Researcher: The target is an F5/8 type C domain-containing protein, or one domain of it: MLPENLTAVVARNEIWTGESATEPYEAGWAKEAVVFVRALKEPKGALPKARIEISADGMHWAPEGSEFALPGAKDAVVFQRVAHFGNFLRVAASLPTGAEIVVLVTLHLKA

The starting binder is an antibody Fv: VH: EVQLVQSGAEVKKPGSSVKVSCKASGGTFSLYAYSWVRQAPGQGLEWMGVIFPNQDETNYAQKFQGRVTITADESTSTAYMELSSLRSEDTAVYYCARSGYSIFAFIYWGQGTLVTVSS VL: NFMLTQPHSVSESPGKTVTISCTRSSGNIENNLVQWYQQRPGSAPTTVIYENDERPSGVPDRFSGSIDSSSNSASLTISGLKTEDEADYYCQSEEFFELYAVFGGGTKLTVL

Structure prediction before any mutation:
Amino acid sequence: MLPENLTAVVARNEIWTGESATEPYEAGWAKEAVVFVRALKEPKGALPKARIEISADGMHWAPEGSEFALPGAKDAVVFQRVAHFGNFLRVAASLPTGAEIVVLVTLHLKA
Amino acid sequence: EVQLVQSGAEVKKPGSSVKVSCKASGGTFSLYAYSWVRQAPGQGLEWMGVIFPNQDETNYAQKFQGRVTITADESTSTAYMELSSLRSEDTAVYYCARSGYSIFAFIYWGQGTLVTVSS
Amino acid sequence: NFMLTQPHSVSESPGKTVTISCTRSSGNIENNLVQWYQQRPGSAPTTVIYENDERPSGVPDRFSGSIDSSSNSASLTISGLKTEDEADYYCQSEEFFELYAVFGGGTKLTVL
């Protein structure tokens, strides 16, 4: 019997600078997700919003439409609900020069 | 240093409402989660609900759904808990607590607010 | 919702070790985090363990937490018991995806 819920780590201790995104995650079995982003160290510089992106094939990405603030301090609370995302899901951000965040990103998925 | 300072004790009649405040200092208020927990005399701790100010979300324990409202005011760095339709069994000490990424790890606690509901 | 069951009371002599259990009635304890709180009479609770086994700053290392997935339970272990450890102890866990928390019923620790 498949689990009703799953937690997937899609970025572990990754340094985000410039154009950054989590590994594609095949989420087609799930109806909804909650995305958590944890800052593992104090962030540097001006942080942009993160965005949710979707893909049919894991290679060509379109905006899902959701945007949310990246965590502004170590261990600050950040999550974003998303649904109707189709097959592949990722979290992406375009960090300006001088900005850096070390992240743990998890997807909490429900069928 | 993080501090949570709550409003003073209150005496209320059955059927009325009470609103308890929790002023936070230390860090940026809206970046954290704030829960309310109560304790009736001689009883255990009971979670009531949480607010996520930056996400503009709340969630309440099923027992209090429809009677509790948790709000936050970033300009004053203050969380509020309002409990309506008070009964004598609502007599308790009400605590606020702050958590971060581990959204239910209540690292910082307020001093507590005694609410007495007397018939 | 789930319940967390603790023994009503435990007692032990100074210098000895005590373990307080916390058993979850439904859902997997290992998929959610467990905290432990100490409360002395007339005082607010204080956190002695968070995230299953982490200690906040200032909590001595004789306090430890653990998870046993096979019994769906958590434990708080206090070694080298001191008379100041006499207090009520609460476990607390969560249903993470549904965004709610539950406290155990509490355990009165007596140090004789």
């Amino acid at each position: 019997m498949l689990p009703e819920n799953l937690t997937a780590v899609v970025a572990r201790n990754e340094i985000w600078t410039g154009e950054s995104a989590t590994e594609p995650y095949e989420a087609g079995w799930a109806k909804e997700a909650v995305v958590f982003v944890r800052a593992l160290k104090e962030p540097k510089g001006a942080l942009p919003k993160a965005r949710i992106e979707i893909s049919a094939d894991g290679m060509h990405w379109a905006p899902e439409g959701s945007e949310f603030a990246l965590p502004g301090a170590k261990d600050a609370v950040v999550f974003q609900r998303v649904a109707h995302f189709g097959n592949f899901l990722r979290v992406a951000a375009s960090l300006p020069t001088g900005a850096e965040i070390v992240v743990l990103v998890t997807l909490h998925l429900k069928a | 240093e993080v501090q949570l300072v709550q409003s003073g004790a209150e005496v209320k009649k059955p059927g009325s409402s009470v609103k308890v405040s929790c002023k936070a200092s230390g860090g940026t208020f809206s970046l954290y989660a704030y829960s309310w927990v109560r304790q009736a005399p001689g009883q255990g701790l009971e979670w009531m609900g949480v607010i996520f100010p930056n996400q503009d979300e709340t969630n309440y324990a099923q027992k209090f759904q429809g009677r509790v409202t948790i709000t936050a005011d970033e300009s004053t760095s203050t969380a509020y808990m309002e409990l309506s339709s008070l009964r004598s069994e609502d007599t308790a000490v009400y605590y606020c607590a702050r958590s971060g990424y581990s959204i239910f790890a209540f690292i910082y606690w307020g001093q507590g607010t005694l609410v007495t509901v007397s018939s | 919702n789930f319940m967390l069951t603790q023994p009503h009371s435990v007692s032990e002599s100074p210098g000895k070790t005590v373990t307080i259990s916390c058993t979850r009635s439904s859902g997997n304890i290992e998929n959610n985090l467990v905290q432990w709180y100490q409360q002395r009479p007339g005082s607010a609770p204080t956190t002695v363990i968070y995230e299953n086994d982490e200690r906040p700053s200032g909590v001595p290392d004789r306090f430890s937490g653990s998870i046993d997935s096979s019994s769906n339970s958590a434990s708080l272990t206090i070694s080298g018991l001191k008379t100041e450890d006499e207090a009520d102890y609460y476990c607390q866990s969560e249903e993470f995806f549904e965004l709610y928390a539950v406290f155990g019923g509490g355990t009165k620790l007596t140090v004789l």

Where do they meet?

Modeller: The heavy chain covers a target loop around Asp75, Ala76 and Val77, plus strand residues Phe36, Arg38, Phe79 and Arg81. The light chain meets the target's strands at Val34, Phe36 and His108 to Lys110. Numbering is sequential along each chain. All structures and outcomes here are computed, not measured.

Researcher: Characterise the binding outcome of light-chain E51Y.

Modeller: Greatly impaired predicted binding. Light-chain Glu51, in CDR-L2, only grazes target Arg38, and the variant has no reliable pose. Losing a negative charge near that arginine may matter. The starting design remains the template, the best so far on which each variant is built.

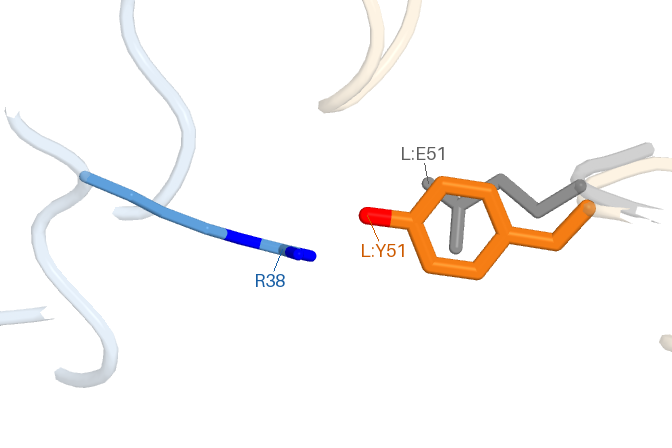
Light-chain E51Y is overlaid on the template's pose, with the old side chain gray, the new one orange and target Arg38 blue. Dashes in these pictures mark polar contacts in a single prediction; a bond that most other predictions lack is treated as absent in the text.

Researcher: Is heavy-chain E57T predicted to improve on the template?

Modeller: No, it is a large step backward. Heavy-chain Glu57, in CDR-H2, lies against target Phe79 and forms a salt bridge with Arg81. The variant's placement is uncertain, but short, neutral threonine cannot keep that charge pair, which probably explains the loss.

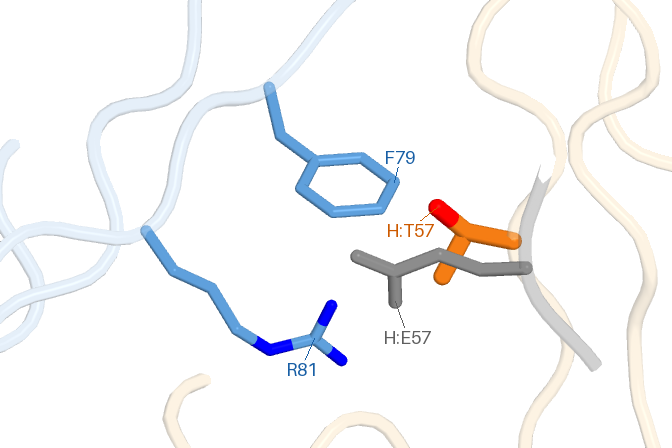
Heavy-chain E57T is shown with target Phe79 and Arg81.

Researcher: Is heavy-chain I103M the better binder here?

Modeller: No, it is predicted worse. Heavy-chain Ile103, in CDR-H3, rests against target Phe36 and Val77, while methionine's contacts are unresolved. Both are hydrophobic, so this patch may prefer a compact, branched shape to a flexible one.

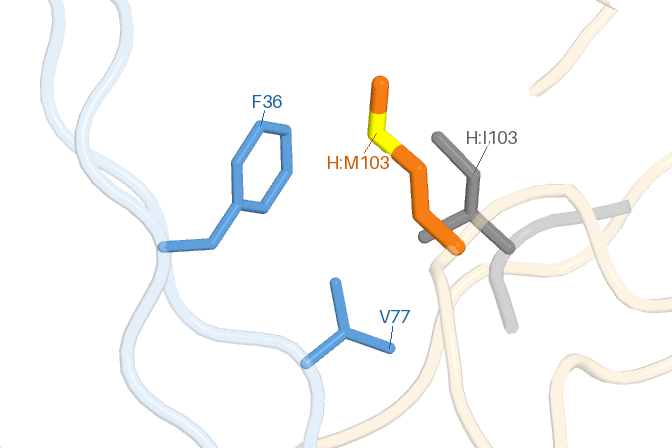
Heavy-chain I103M appears beside target Phe36 and Val77.

Researcher: Does light-chain F97R weaken the interaction?

Modeller: Yes, it sharply weakens the modelled interaction. Light-chain Phe97, in CDR-L3, nestles among target Val34, His108, Leu109 and Lys110. No dependable pose emerges with arginine, which plausibly sacrifices ring packing and brings positive charge near that lysine.

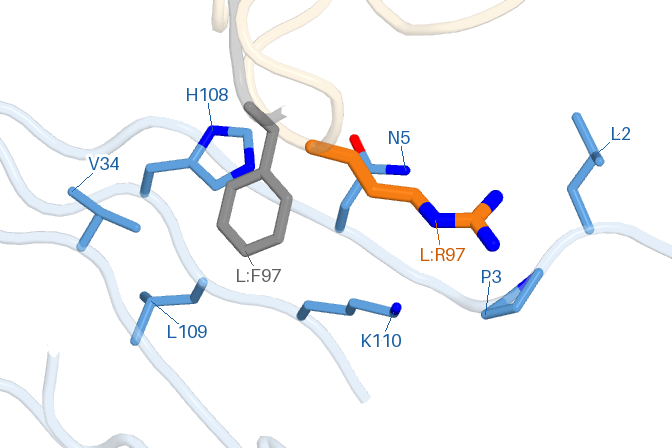
Light-chain F97R is shown with target residues including Val34, His108, Leu109 and Lys110.

Researcher: Characterise the outcome of light-chain F97Y.

Modeller: Predicted binding is severely impaired. Tyrosine keeps the ring that meets target Val34 and His108, yet the complex becomes uncertain. The added hydroxyl may lack room or a hydrogen-bond partner.

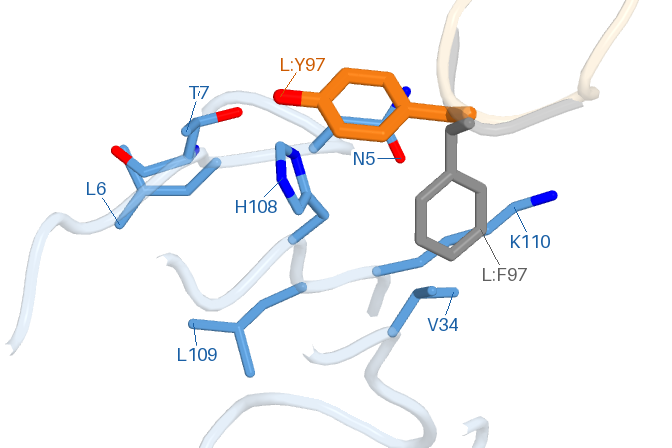
Light-chain F97Y is overlaid on the template's pose near target Asn5 to Thr7, Val34 and His108 to Lys110.

Researcher: Is heavy-chain A33Y expected to be an improvement?

Modeller: No, a major step backward. Heavy-chain Ala33, in CDR-H1, just brushes target Val77. The variant cannot be placed reliably, so crowding is only an inference, but a light contact need not mean there is space for a ring.

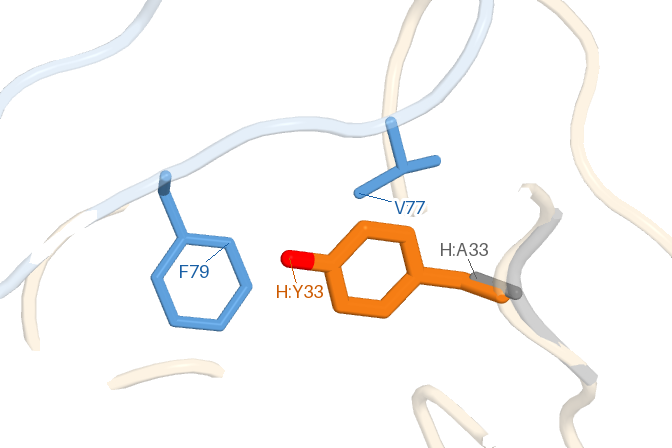
Heavy-chain A33Y is laid onto the template's pose beside target Val77 and Phe79.

Researcher: Does heavy-chain G100Y make the better binder?

Modeller: No, it is predicted far worse. Heavy-chain Gly100, in CDR-H3, skims target Asp75 and Val77, and tyrosine's position is undetermined. Its bulk may obstruct the target loop, or CDR-H3 may need a backbone shape that favors glycine.

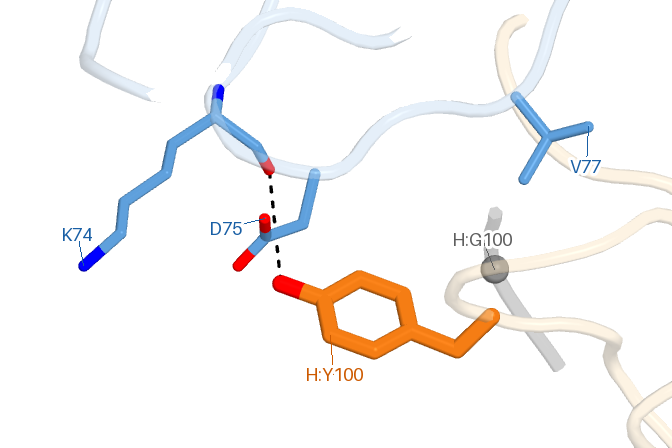
Heavy-chain G100Y appears with target Lys74, Asp75 and Val77.

Researcher: Does heavy-chain Y32V weaken the interaction?

Modeller: Yes, the predicted interaction is much weaker. Heavy-chain Tyr32, in CDR-H1, leans on target Ala76. There is no trustworthy pose for valine, but it may be too short to replace the ring's broad surface.

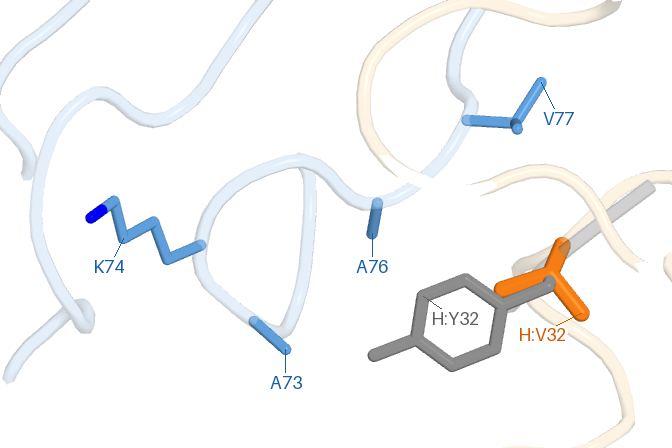
Heavy-chain Y32V is overlaid on the template's pose near target Ala73, Lys74, Ala76 and Val77.

Researcher: What is the binding outcome of light-chain F97H?

Modeller: Strongly impaired, by prediction, with no settled pose. Histidine is smaller and more polar than phenylalanine, and probably a poorer partner for target Val34 and Leu109. Together with tyrosine, it suggests that aromaticity alone is insufficient here.

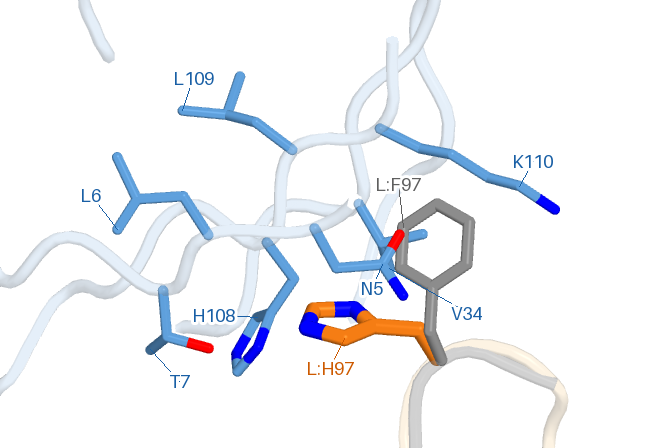
Light-chain F97H is laid onto the template's pose near target Asn5 to Thr7, Val34 and His108 to Lys110.

Researcher: Is heavy-chain L31V predicted to improve on the template?

Modeller: No, it falls far behind. Heavy-chain Leu31, in CDR-H1, contacts target Ala76 and shares a backbone hydrogen bond with Val77. Valine's contacts are unclear. It has the same backbone groups, so shorter reach or branching near the backbone may be responsible.

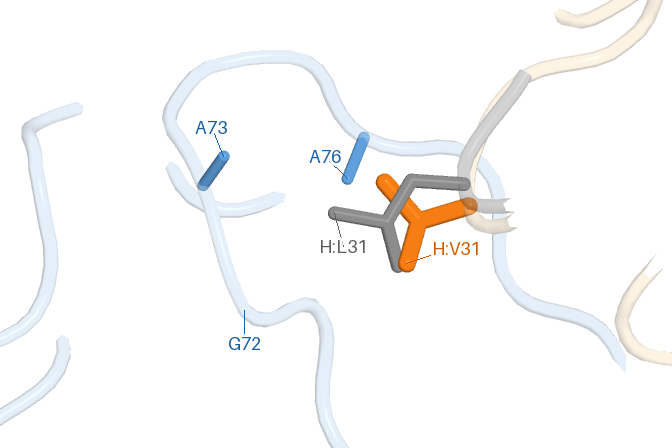
Heavy-chain L31V is shown with target Gly72, Ala73 and Ala76.

Researcher: Is light-chain E98W the better binder?

Modeller: No, it is predicted much worse. Light-chain Glu98, in CDR-L3, forms a salt bridge with target Lys110. The variant lacks a convincing pose, and tryptophan's bulk apparently cannot compensate for the missing charge. The template is still the starting design.

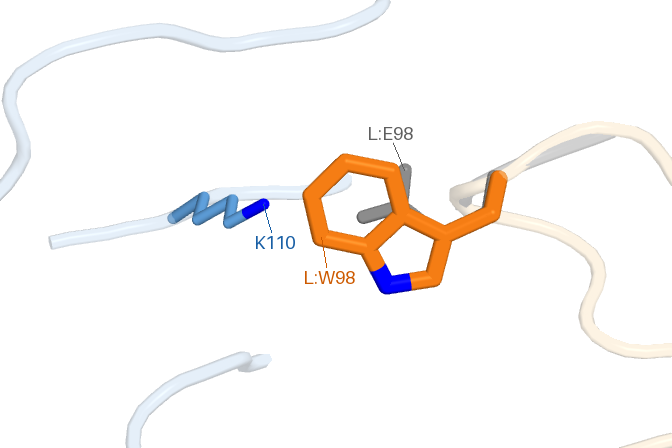
Light-chain E98W is overlaid on the template's pose beside target Lys110.

Researcher: Does heavy-chain Y101G weaken the interaction?

Modeller: No, the predicted interaction tightens greatly. Heavy-chain Tyr101, in CDR-H3, presses against target Phe36, Arg38 and Asp75, with a backbone hydrogen bond to Asp75. Glycine only grazes target Arg38, Asp75 and Val77.

Contacts also shift elsewhere. Target Val77 loses its hydrogen bonds with heavy-chain Leu31 and Gln55, and its packing with heavy-chain Phe52. That glutamine now bonds to the backbone of target Phe79, while light-chain Asn31 gains packing against target Leu6 and a backbone hydrogen bond to Thr7. Removing the ring may let the whole Fv settle more favorably. This variant becomes the template.

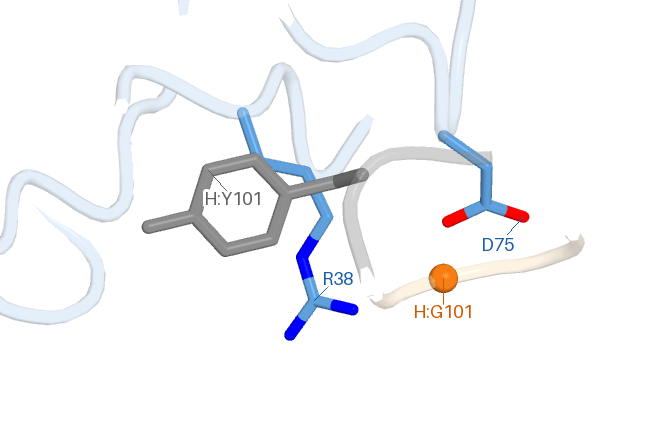
Heavy-chain Y101G is shown with target Arg38 and Asp75, the old binder laid onto the new pose.

Researcher: Characterise the outcome of heavy-chain Q55D.

Modeller: Greatly impaired binding is predicted. Heavy-chain Gln55, in CDR-H2, both lies against target Phe79 and hydrogen-bonds to its backbone. The new arrangement is uncertain, but aspartate is shorter, charged and lacks the amide donor, so it probably cannot fill that role.

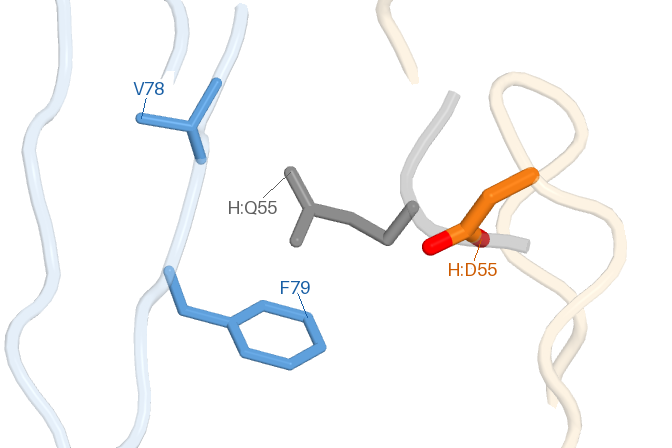
Heavy-chain Q55D is overlaid on the template's pose beside target Val78 and Phe79.

Researcher: Is light-chain F97N expected to be an improvement?

Modeller: No, a large step backward. In this template, light-chain Phe97 contacts target Glu32, Ala33, Val34, His108 and Lys110. Asparagine yields no reliable placement. Like the other replacements here, it is more polar and probably cannot reproduce the ring's packing.

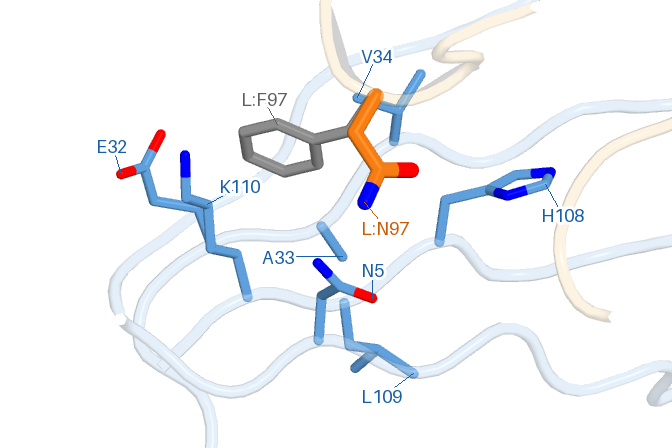
Light-chain F97N is laid onto the template's pose near target Glu32 to Val34 and His108 to Lys110.

Researcher: Is light-chain F96L the better binder here?

Modeller: Yes, it is predicted far better. Light-chain Phe96, in CDR-L3, sits against target Phe36 and His108, and so does leucine, so the contacts do not explain the gain. A smaller hydrophobic side chain may fit those rings more comfortably. The edit joins heavy-chain Y101G in the template.

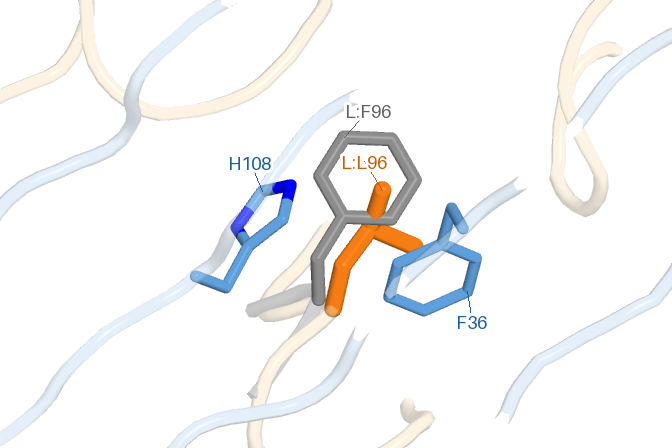
Light-chain F96L appears with target Phe36 and His108.

Researcher: Does heavy-chain L31T weaken the interaction?

Modeller: Yes, it greatly weakens the computed interaction. Heavy-chain Leu31 now packs against target Gly72, Ala73 and Ala76, whereas threonine merely brushes Ala73, Ala76 and Val77. Since nonpolar valine also fares badly, reach and shape probably matter beyond polarity. Leucine stays.

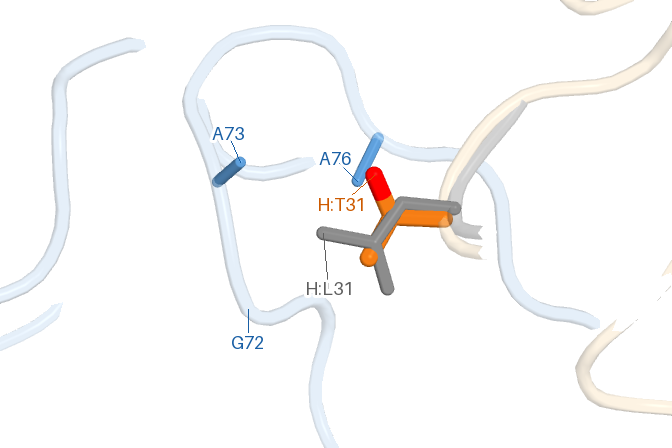
Heavy-chain L31T is shown with target Gly72, Ala73 and Ala76.

Researcher: Which design is best overall?

Modeller: Heavy-chain Y101G + light-chain F96L, which has a confidently modelled interface and is predicted to bind far better than the start: VH: EVQLVQSGAEVKKPGSSVKVSCKASGGTFSLYAYSWVRQAPGQGLEWMGVIFPNQDETNYAQKFQGRVTITADESTSTAYMELSSLRSEDTAVYYCARSGGSIFAFIYWGQGTLVTVSS VL: NFMLTQPHSVSESPGKTVTISCTRSSGNIENNLVQWYQQRPGSAPTTVIYENDERPSGVPDRFSGSIDSSSNSASLTISGLKTEDEADYYCQSEELFELYAVFGGGTKLTVL

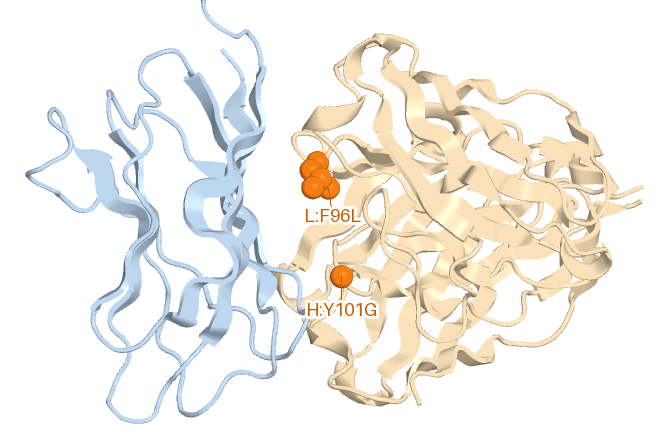
The final complex shows the target pale blue and the binder pale orange, with orange spheres marking heavy-chain Y101G + light-chain F96L.

Researcher: What does this target want from a binder?

Modeller: On the target's strands, the predictions favor nonpolar side chains of particular shapes: light-chain Phe97 against target Val34 and His108 to Lys110, and light-chain Leu96 against target Phe36 and His108. Along the target loop, they favor heavy-chain Leu31 for reach, Tyr32 for its ring and Ile103 for branched packing.

They also favor acids facing the target's basic residues. In the final model, heavy-chain Glu57 pairs with target Arg81, light-chain Glu98 with target Lys110, and light-chain Glu51 with target Arg38. Heavy-chain Gln55 supplies a neutral amide for the backbone of target Phe79.

Heavy-chain positions 33, 100 and 101 fare better small than as tyrosine. The predictions also argue against removing those acids, shortening heavy-chain Leu31 or adding polarity at light-chain position 97, even a single hydroxyl.